The target, a winged helix-turn-helix domain-containing protein from Pseudomonadota: VWADGVQLILKRRELALIESLIRRAGRVIQRASLIDEVYGFDDEISSNTLDSHISRLRAKLAEANAGVAIHPVRGVGYILDHD

The starting nanobody: QVQLVESGGGPVEAGGSLRLSCAASGRTSSIYLMAWFRQAPGKEREFLSVLDWALGIASIADSVKGRFTMSRDPAKITVYLQMNGLKPEDTAVYYCAAITKKYYNDVQDPSQYDDWGQGTQVTVSS

Predicted complex (target, then binder):
Amino acid sequence: VWADGVQLILKRRELALIESLIRRAGRVIQRASLIDEVYGFDDEISSNTLDSHISRLRAKLAEANAGVAIHPVRGVGYILDHD
Amino acid sequence: QVQLVESGGGPVEAGGSLRLSCAASGRTSSIYLMAWFRQAPGKEREFLSVLDWALGIASIADSVKGRFTMSRDPAKITVYLQMNGLKPEDTAVYYCAAITKKYYNDVQDPSQYDDWGQGTQVTVSS
């Protein structure tokens, strides 16, 4: 994946998360919804796992200067925003 | 306004493949998302896929995941829908659409899309 001439390399879970967030830019997506959409019933996950994957994804987007950011909404979830 | 022109449709035998193209022109700097929909006779428009223009990342509807993929060529300001393993049930008019607003609710909702192409017919024979 490429963002403005800088290669954006995403792991499987990071890609699934950004795919889910793209569907509703500017809307807060609840943590439970992201977990349901991205992590199957075969995957044992906690909210800490989601936060870790989001944190790594946020760092990769910032490093690539992608023009897209993910913001946490404390106690609720995450929101995707285009610059 | 963004103008969208689909091409690449036509007749194809079951099991075959087609690649659809959608070229964008006009105020293309306003594009945030581009998507593919289809509409079979007597049915509502069905969401197939969407691509985030800034990221170049696509999301494919579950109903066609594994058979259809979406991609872009940023130099041509064009998106593609690669359709493999085509079935008679895939017969429809295929539409390209664009969201040119920064915030939107549900990419599967056709009302979220500001600009539409005129469509290209795909007919899959048994």

The site centres on a target helix carrying L15, I18, I22 and R23, the loop from A25 to R27, and strand residues V68 and H82. The binder's CDR2 covers the hydrophobic part, CDR3 follows the loop, and CDR1 touches target H82. Numbering is sequential along each chain, not an antibody scheme.

Every structure and outcome here is computed; none is measured. Each mutant is compared with the baseline, the best design so far.

Problem. What does L33Y in CDR1 do to the starting design?

Solution. It is expected to help. The leucine only grazes target I22, whereas the tyrosine packs against target A25 and H82 and hydrogen-bonds to the histidine. A longer, polar-tipped ring seems to span a gap that leucine cannot. Binder F47 and V50 also settle onto target R23 and I22, although binder K102 loses its salt bridge to target D81. This mutant becomes the baseline.

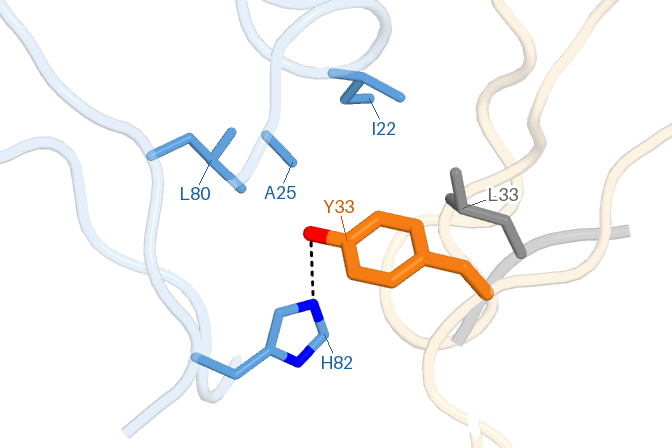
L33Y near target I22, A25, L80 and H82, with the old side chain gray, the new one orange and target residues blue. Here and below, any dashes link polar atoms that lie close in one sampled model; a bond that most other predictions lack is treated as absent in the text.

Problem. How does A58Y in CDR2 fare with N105H and V107W in CDR3?

Solution. The set is predicted to be highly damaging, and the baseline stays. No reliable pose emerges. Binder A58 and N105 have little contact to lose, but V107 fits against target R23, R24 and A25, sharing a backbone hydrogen bond with A25. Tryptophan may be too bulky there, though the edits cannot be separated.

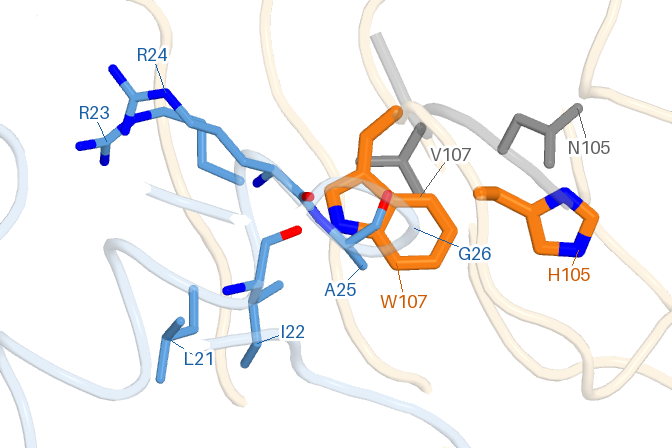
V107W and N105H, overlaid on the baseline pose, beside target residues L21 to G26.

Problem. What follows from D52F in CDR2 with K102R and Q108L in CDR3?

Solution. A strongly deleterious effect is predicted, so none is kept. In the baseline, binder D52 touches target I22 and hydrogen-bonds to H82, while binder K102 and Q108 bond to the backbone of target D83 and R23. Phenylalanine and leucine side chains cannot make such bonds, but without a trustworthy pose the cause is uncertain.

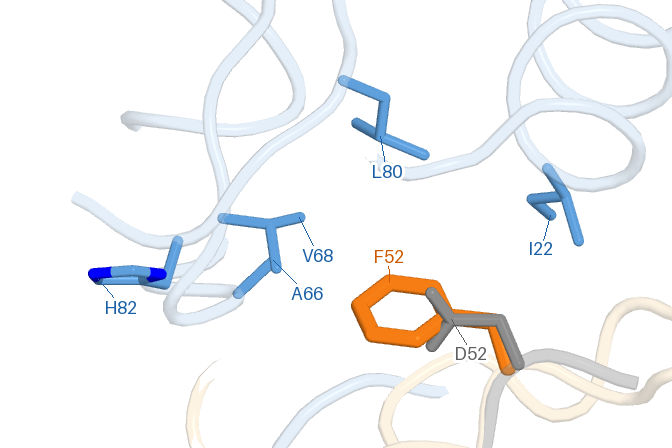
D52F among target I22, A66, V68, L80 and H82.

Problem. What happens with D52K and L55Y, both in CDR2?

Solution. The pair is expected to hurt badly and is dropped. The model cannot place this mutant with confidence. Binder D52 lies against target I22, and L55 against target I18 and V68. A long cationic chain and a large polar ring may both fit this hydrophobic patch poorly.

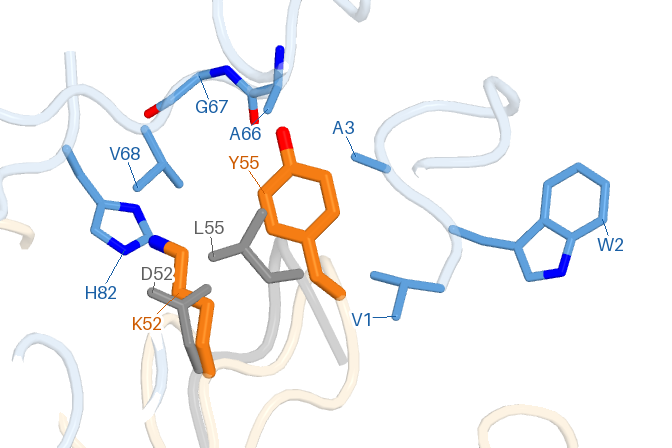
L55Y and D52K, overlaid on the baseline pose, near target W2, A66, V68 and H82.

Problem. How does CDR3 respond to Y104F and D106Y?

Solution. Together they are predicted to be advantageous and give a new baseline. Binder F104 keeps the tyrosine's packing on target A25 and G26, so the hydroxyl looks dispensable. Binder D106 rests only on target R27, while Y106 lies against both R24 and R27 and hydrogen-bonds to the latter. Aromatic rings pair well with arginines, making D106Y the likelier contributor, though it is not tested alone.

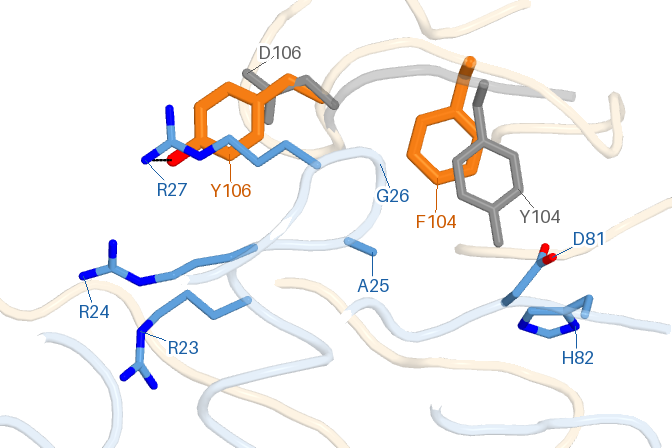
D106Y and Y104F beside target residues R23 to R27.

Problem. What comes of L55V and S59L in CDR2 with Y106T in CDR3?

Solution. This mutant is predicted to be very harmful and is discarded. Binder V55 keeps target V68 but no longer reaches I18. Binder L59 still covers target E19, I22 and R23, yet lacks the serine's hydrogen bonds to R23 and the E19 backbone. Binder T106 merely brushes target R23 and R24, giving up the tyrosine's hold on R24 and R27. Any of these losses could matter.

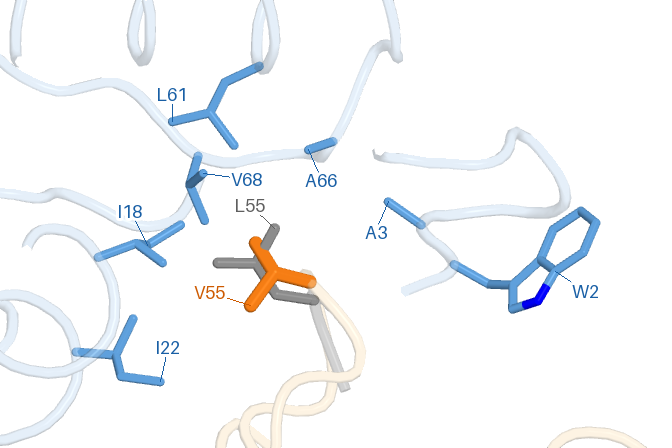
L55V near target I18, I22, L61, A66 and V68.

Problem. What is the effect of D52F and A54E in CDR2 with Y106L in CDR3?

Solution. They are expected to hurt severely, leaving the baseline unchanged. No dependable pose is found. The edits remove binder D52's bond to target H82 and the ring against target R24 and R27, and put a charge where binder A54 skims target W2, A66, V68 and H82. D52F has now appeared in two poor mutants, but never alone.

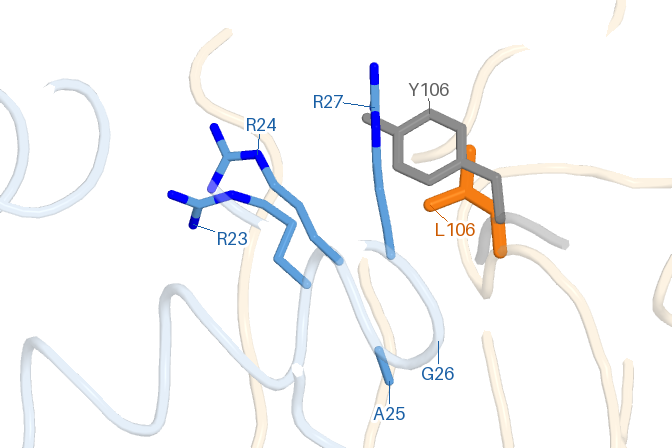
Y106L beside target residues R23 to R27.

Problem. What does Y32I in CDR1 do by itself?

Solution. It is predicted to be neutral and is not adopted. Isoleucine packs on target H82 as the tyrosine does, suggesting that no ring is needed here. Binder Y106 loses its hydrogen bond to target R27 without evident net cost.

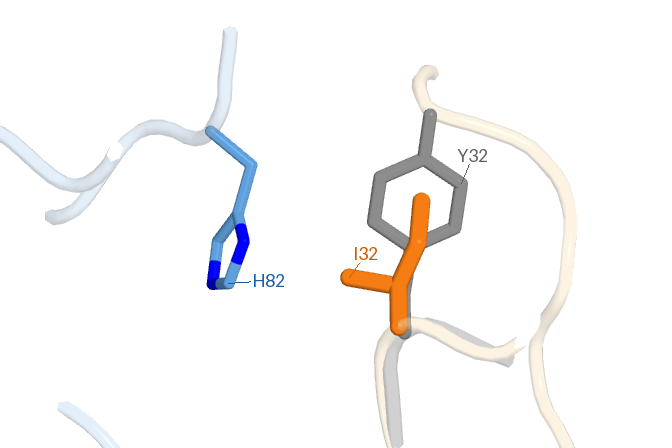
Y32I next to target H82.

Problem. How does Y33L in CDR1 fare with Y103R in CDR3?

Solution. The prediction is strongly deleterious, and the baseline stands. Binder L33 hardly reaches target H82, losing the tyrosine's hydrogen bond and its packing on target A25. Binder position 103 has no stable contact with either side chain, so the reversal at 33 is the more plausible cause.

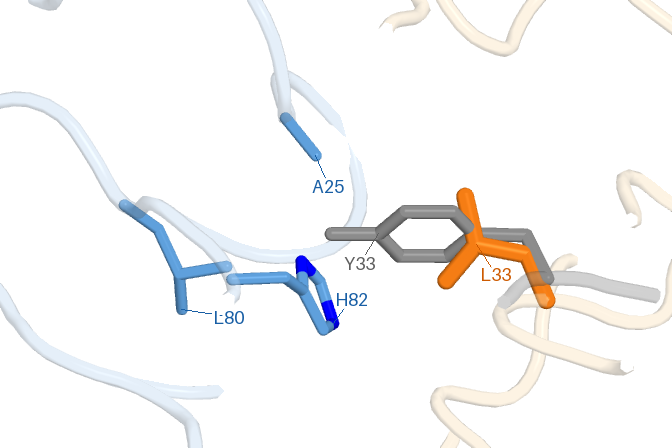
Y33L near target A25, L80 and H82.

Problem. What if Y32I and Y33L are combined in CDR1?

Solution. The combination is predicted to be severely damaging and is set aside. Both tyrosines touch target H82 in the baseline, and the mutant has no convincing pose. Since Y32I alone is tolerated, the result points to Y33L, at least in this pairing.

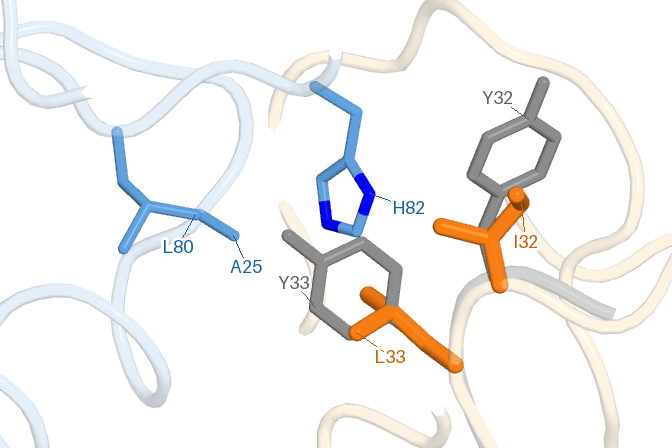
Y33L and Y32I, overlaid on the baseline pose, near target A25, L80 and H82.

Problem. What results from Y32L in CDR1 with I57Y in CDR2?

Solution. These edits are expected to hurt greatly and are not retained. The pose becomes uncertain. Binder Y32 touches only target H82 and accepts isoleucine, whereas I57 nestles among target L15, I18 and I22. Crowding of that helix face by tyrosine is a reasonable guess.

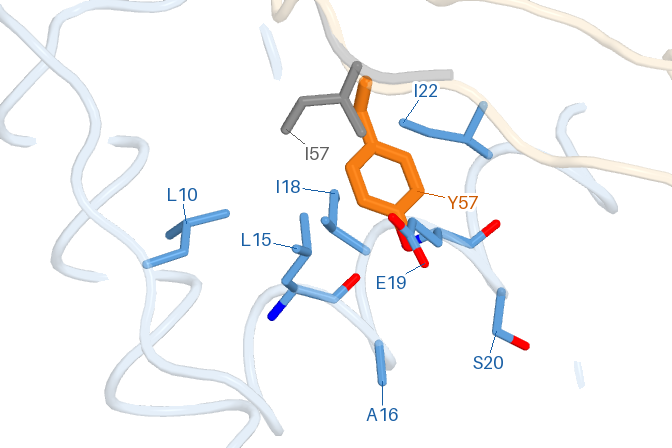
I57Y, overlaid on the baseline pose, near target L15, I18, E19 and I22.

Problem. How do Y32V in CDR1 and F104L in CDR3 perform?

Solution. They are predicted to be harmless, with no clear gain, so the baseline remains. Binder V32 still meets target H82, and L104 keeps target G26 while releasing A25. Smaller hydrophobic side chains appear sufficient at both positions.

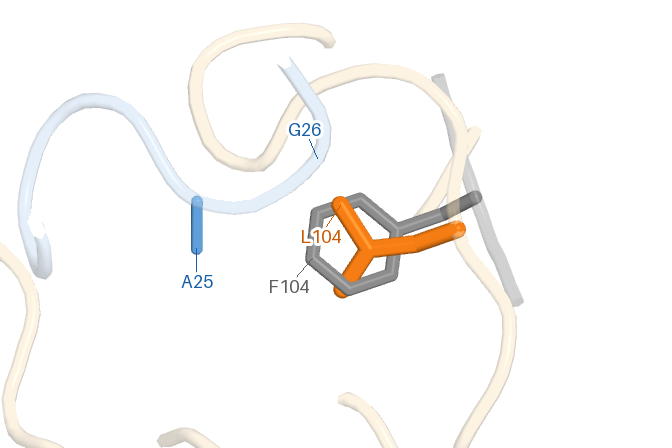
F104L beside target A25 and G26.

Problem. What does A54S in CDR2 change?

Solution. The edit is predicted to be tolerated but is not carried forward. Serine adds a hydrogen bond to target H82, which alanine only skims, while binder Y106 loses its bond to target R27. The two changes may cancel.

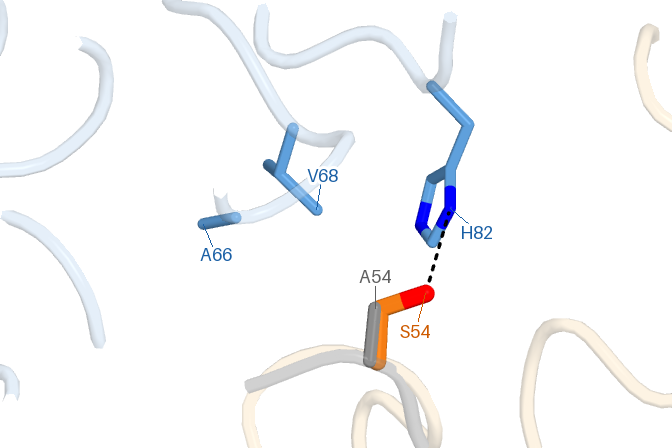
A54S near target A66, V68 and H82.

Problem. What follows from Y32I in CDR1, D52L in CDR2 and Q112D in CDR3?

Solution. The trio is predicted to be beneficial and becomes the baseline. Binder L52 trades the aspartate's bond to target H82 for packing on V68, while keeping I22. Binder I32 leaves target H82 and grazes V68, and position 112 has no steady contact before or after.

Neighbours shift too: binder Y33 moves from target H82 to V68, A54 settles on target A66, and L55 exchanges target I18 and V68 for L61. As Y32I alone is neutral, D52L is the likeliest driver, though not isolated. Leucine may suit this greasy patch by being uncharged and less bulky than phenylalanine.

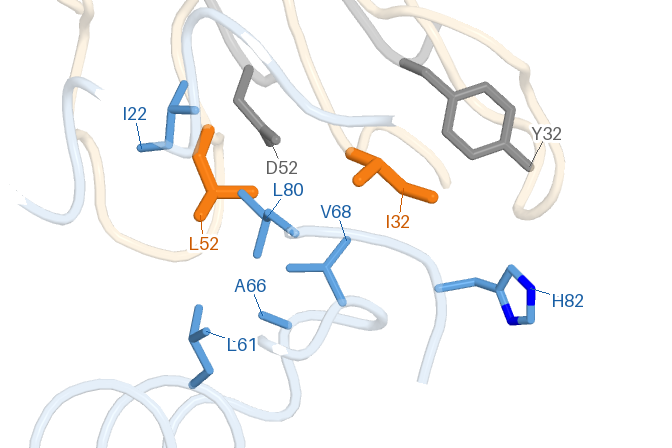
D52L and Y32I near target I22, L61, A66, V68 and H82.

Problem. How do A54L and L55K in CDR2 fare with N105Y in CDR3?

Solution. A very harmful effect is predicted, and all are dropped. No credible pose results. Binder A54 and L55 rest on target A66 and L61, where extra bulk or charge may be unwelcome. Binder N105 only skirts target A25 to R27, so contacts say little about its part.

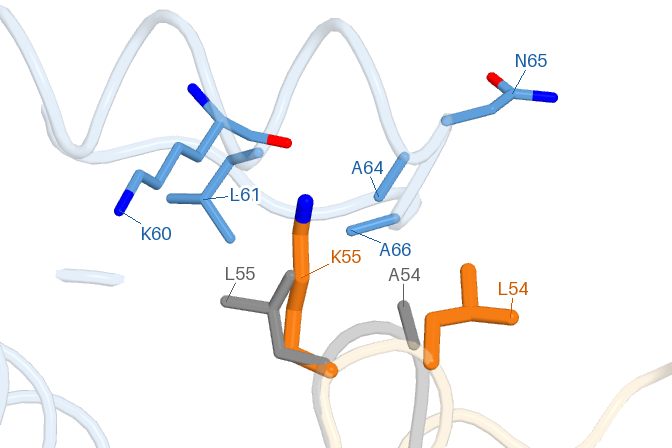
L55K and A54L, overlaid on the baseline pose, near target K60, L61, A64 and A66.

Problem. What is the effect of V50T in CDR2 with F104I in CDR3?

Solution. The pair is predicted to be neutral, and the baseline holds. Threonine, shaped much like valine, keeps the contact with target I22, and isoleucine takes over from phenylalanine on target A25. Binder F47 and K102 slip off target R23 and H82 with little apparent consequence.

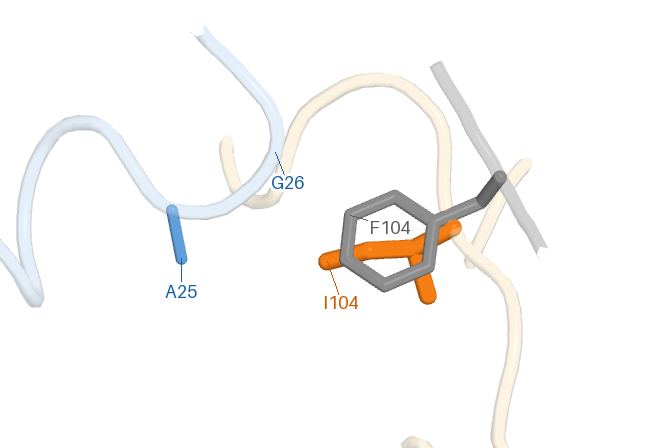
F104I beside target A25 and G26.

Problem. What happens with L55F in CDR2 and Y106H in CDR3?

Solution. They are expected to hurt and are not kept. Binder F55 adds target K60 and A64 to the leucine's contact with L61. However, binder H106 keeps target R27 but loses R24, and binder F47 leaves target R23. The losses around the arginines may outweigh the wider packing at 55.

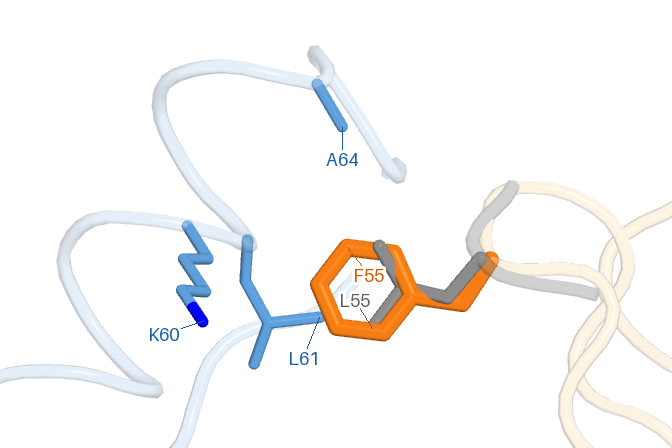
L55F near target K60, L61 and A64.

The best design carries Y32I, L33Y, D52L, Y104F, D106Y and Q112D. It is predicted to be far better than the start, with a confidently modelled interface.

Its sequence: QVQLVESGGGPVEAGGSLRLSCAASGRTSSIIYMAWFRQAPGKEREFLSVLLWALGIASIADSVKGRFTMSRDPAKITVYLQMNGLKPEDTAVYYCAAITKKYFNYVQDPSDYDDWGQGTQVTVSS

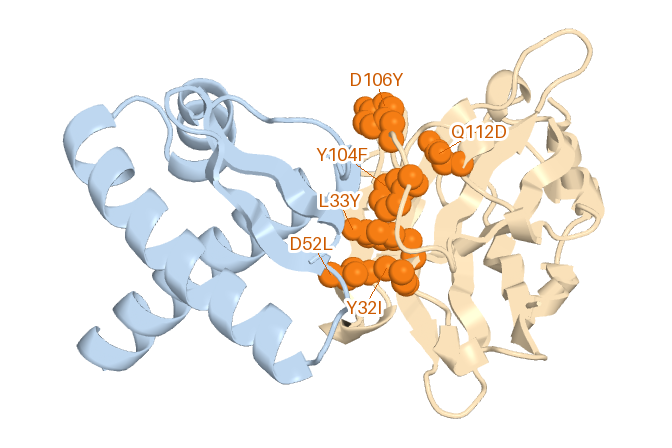
The final complex, with the target pale blue, the binder pale orange and side chains that differ from the start as orange spheres.

The predictions favor compact hydrophobic side chains over the target's nonpolar patch: binder L52 on target I22 and V68, I57 on target L15, I18 and I22, and A54 and L55 on target A66 and L61. They favor tyrosine at binder 33, against target A25 and V68, and at 106, against target R24 and R27. Binder S59 supplies hydrogen bonds to target R23 and the E19 backbone, while V107 and Q108 bond to the backbone of target A25 and R23.

Binder positions 32 and 104 accept several hydrophobic residues, 50 accepts threonine and 54 serine. The predictions disfavor leucine at 33, most clearly, and also replacing Y106 or putting large rings or charges at 52, 54, 55, 57 or 107. Those latter warnings are tentative, because each comes from mutants with several edits.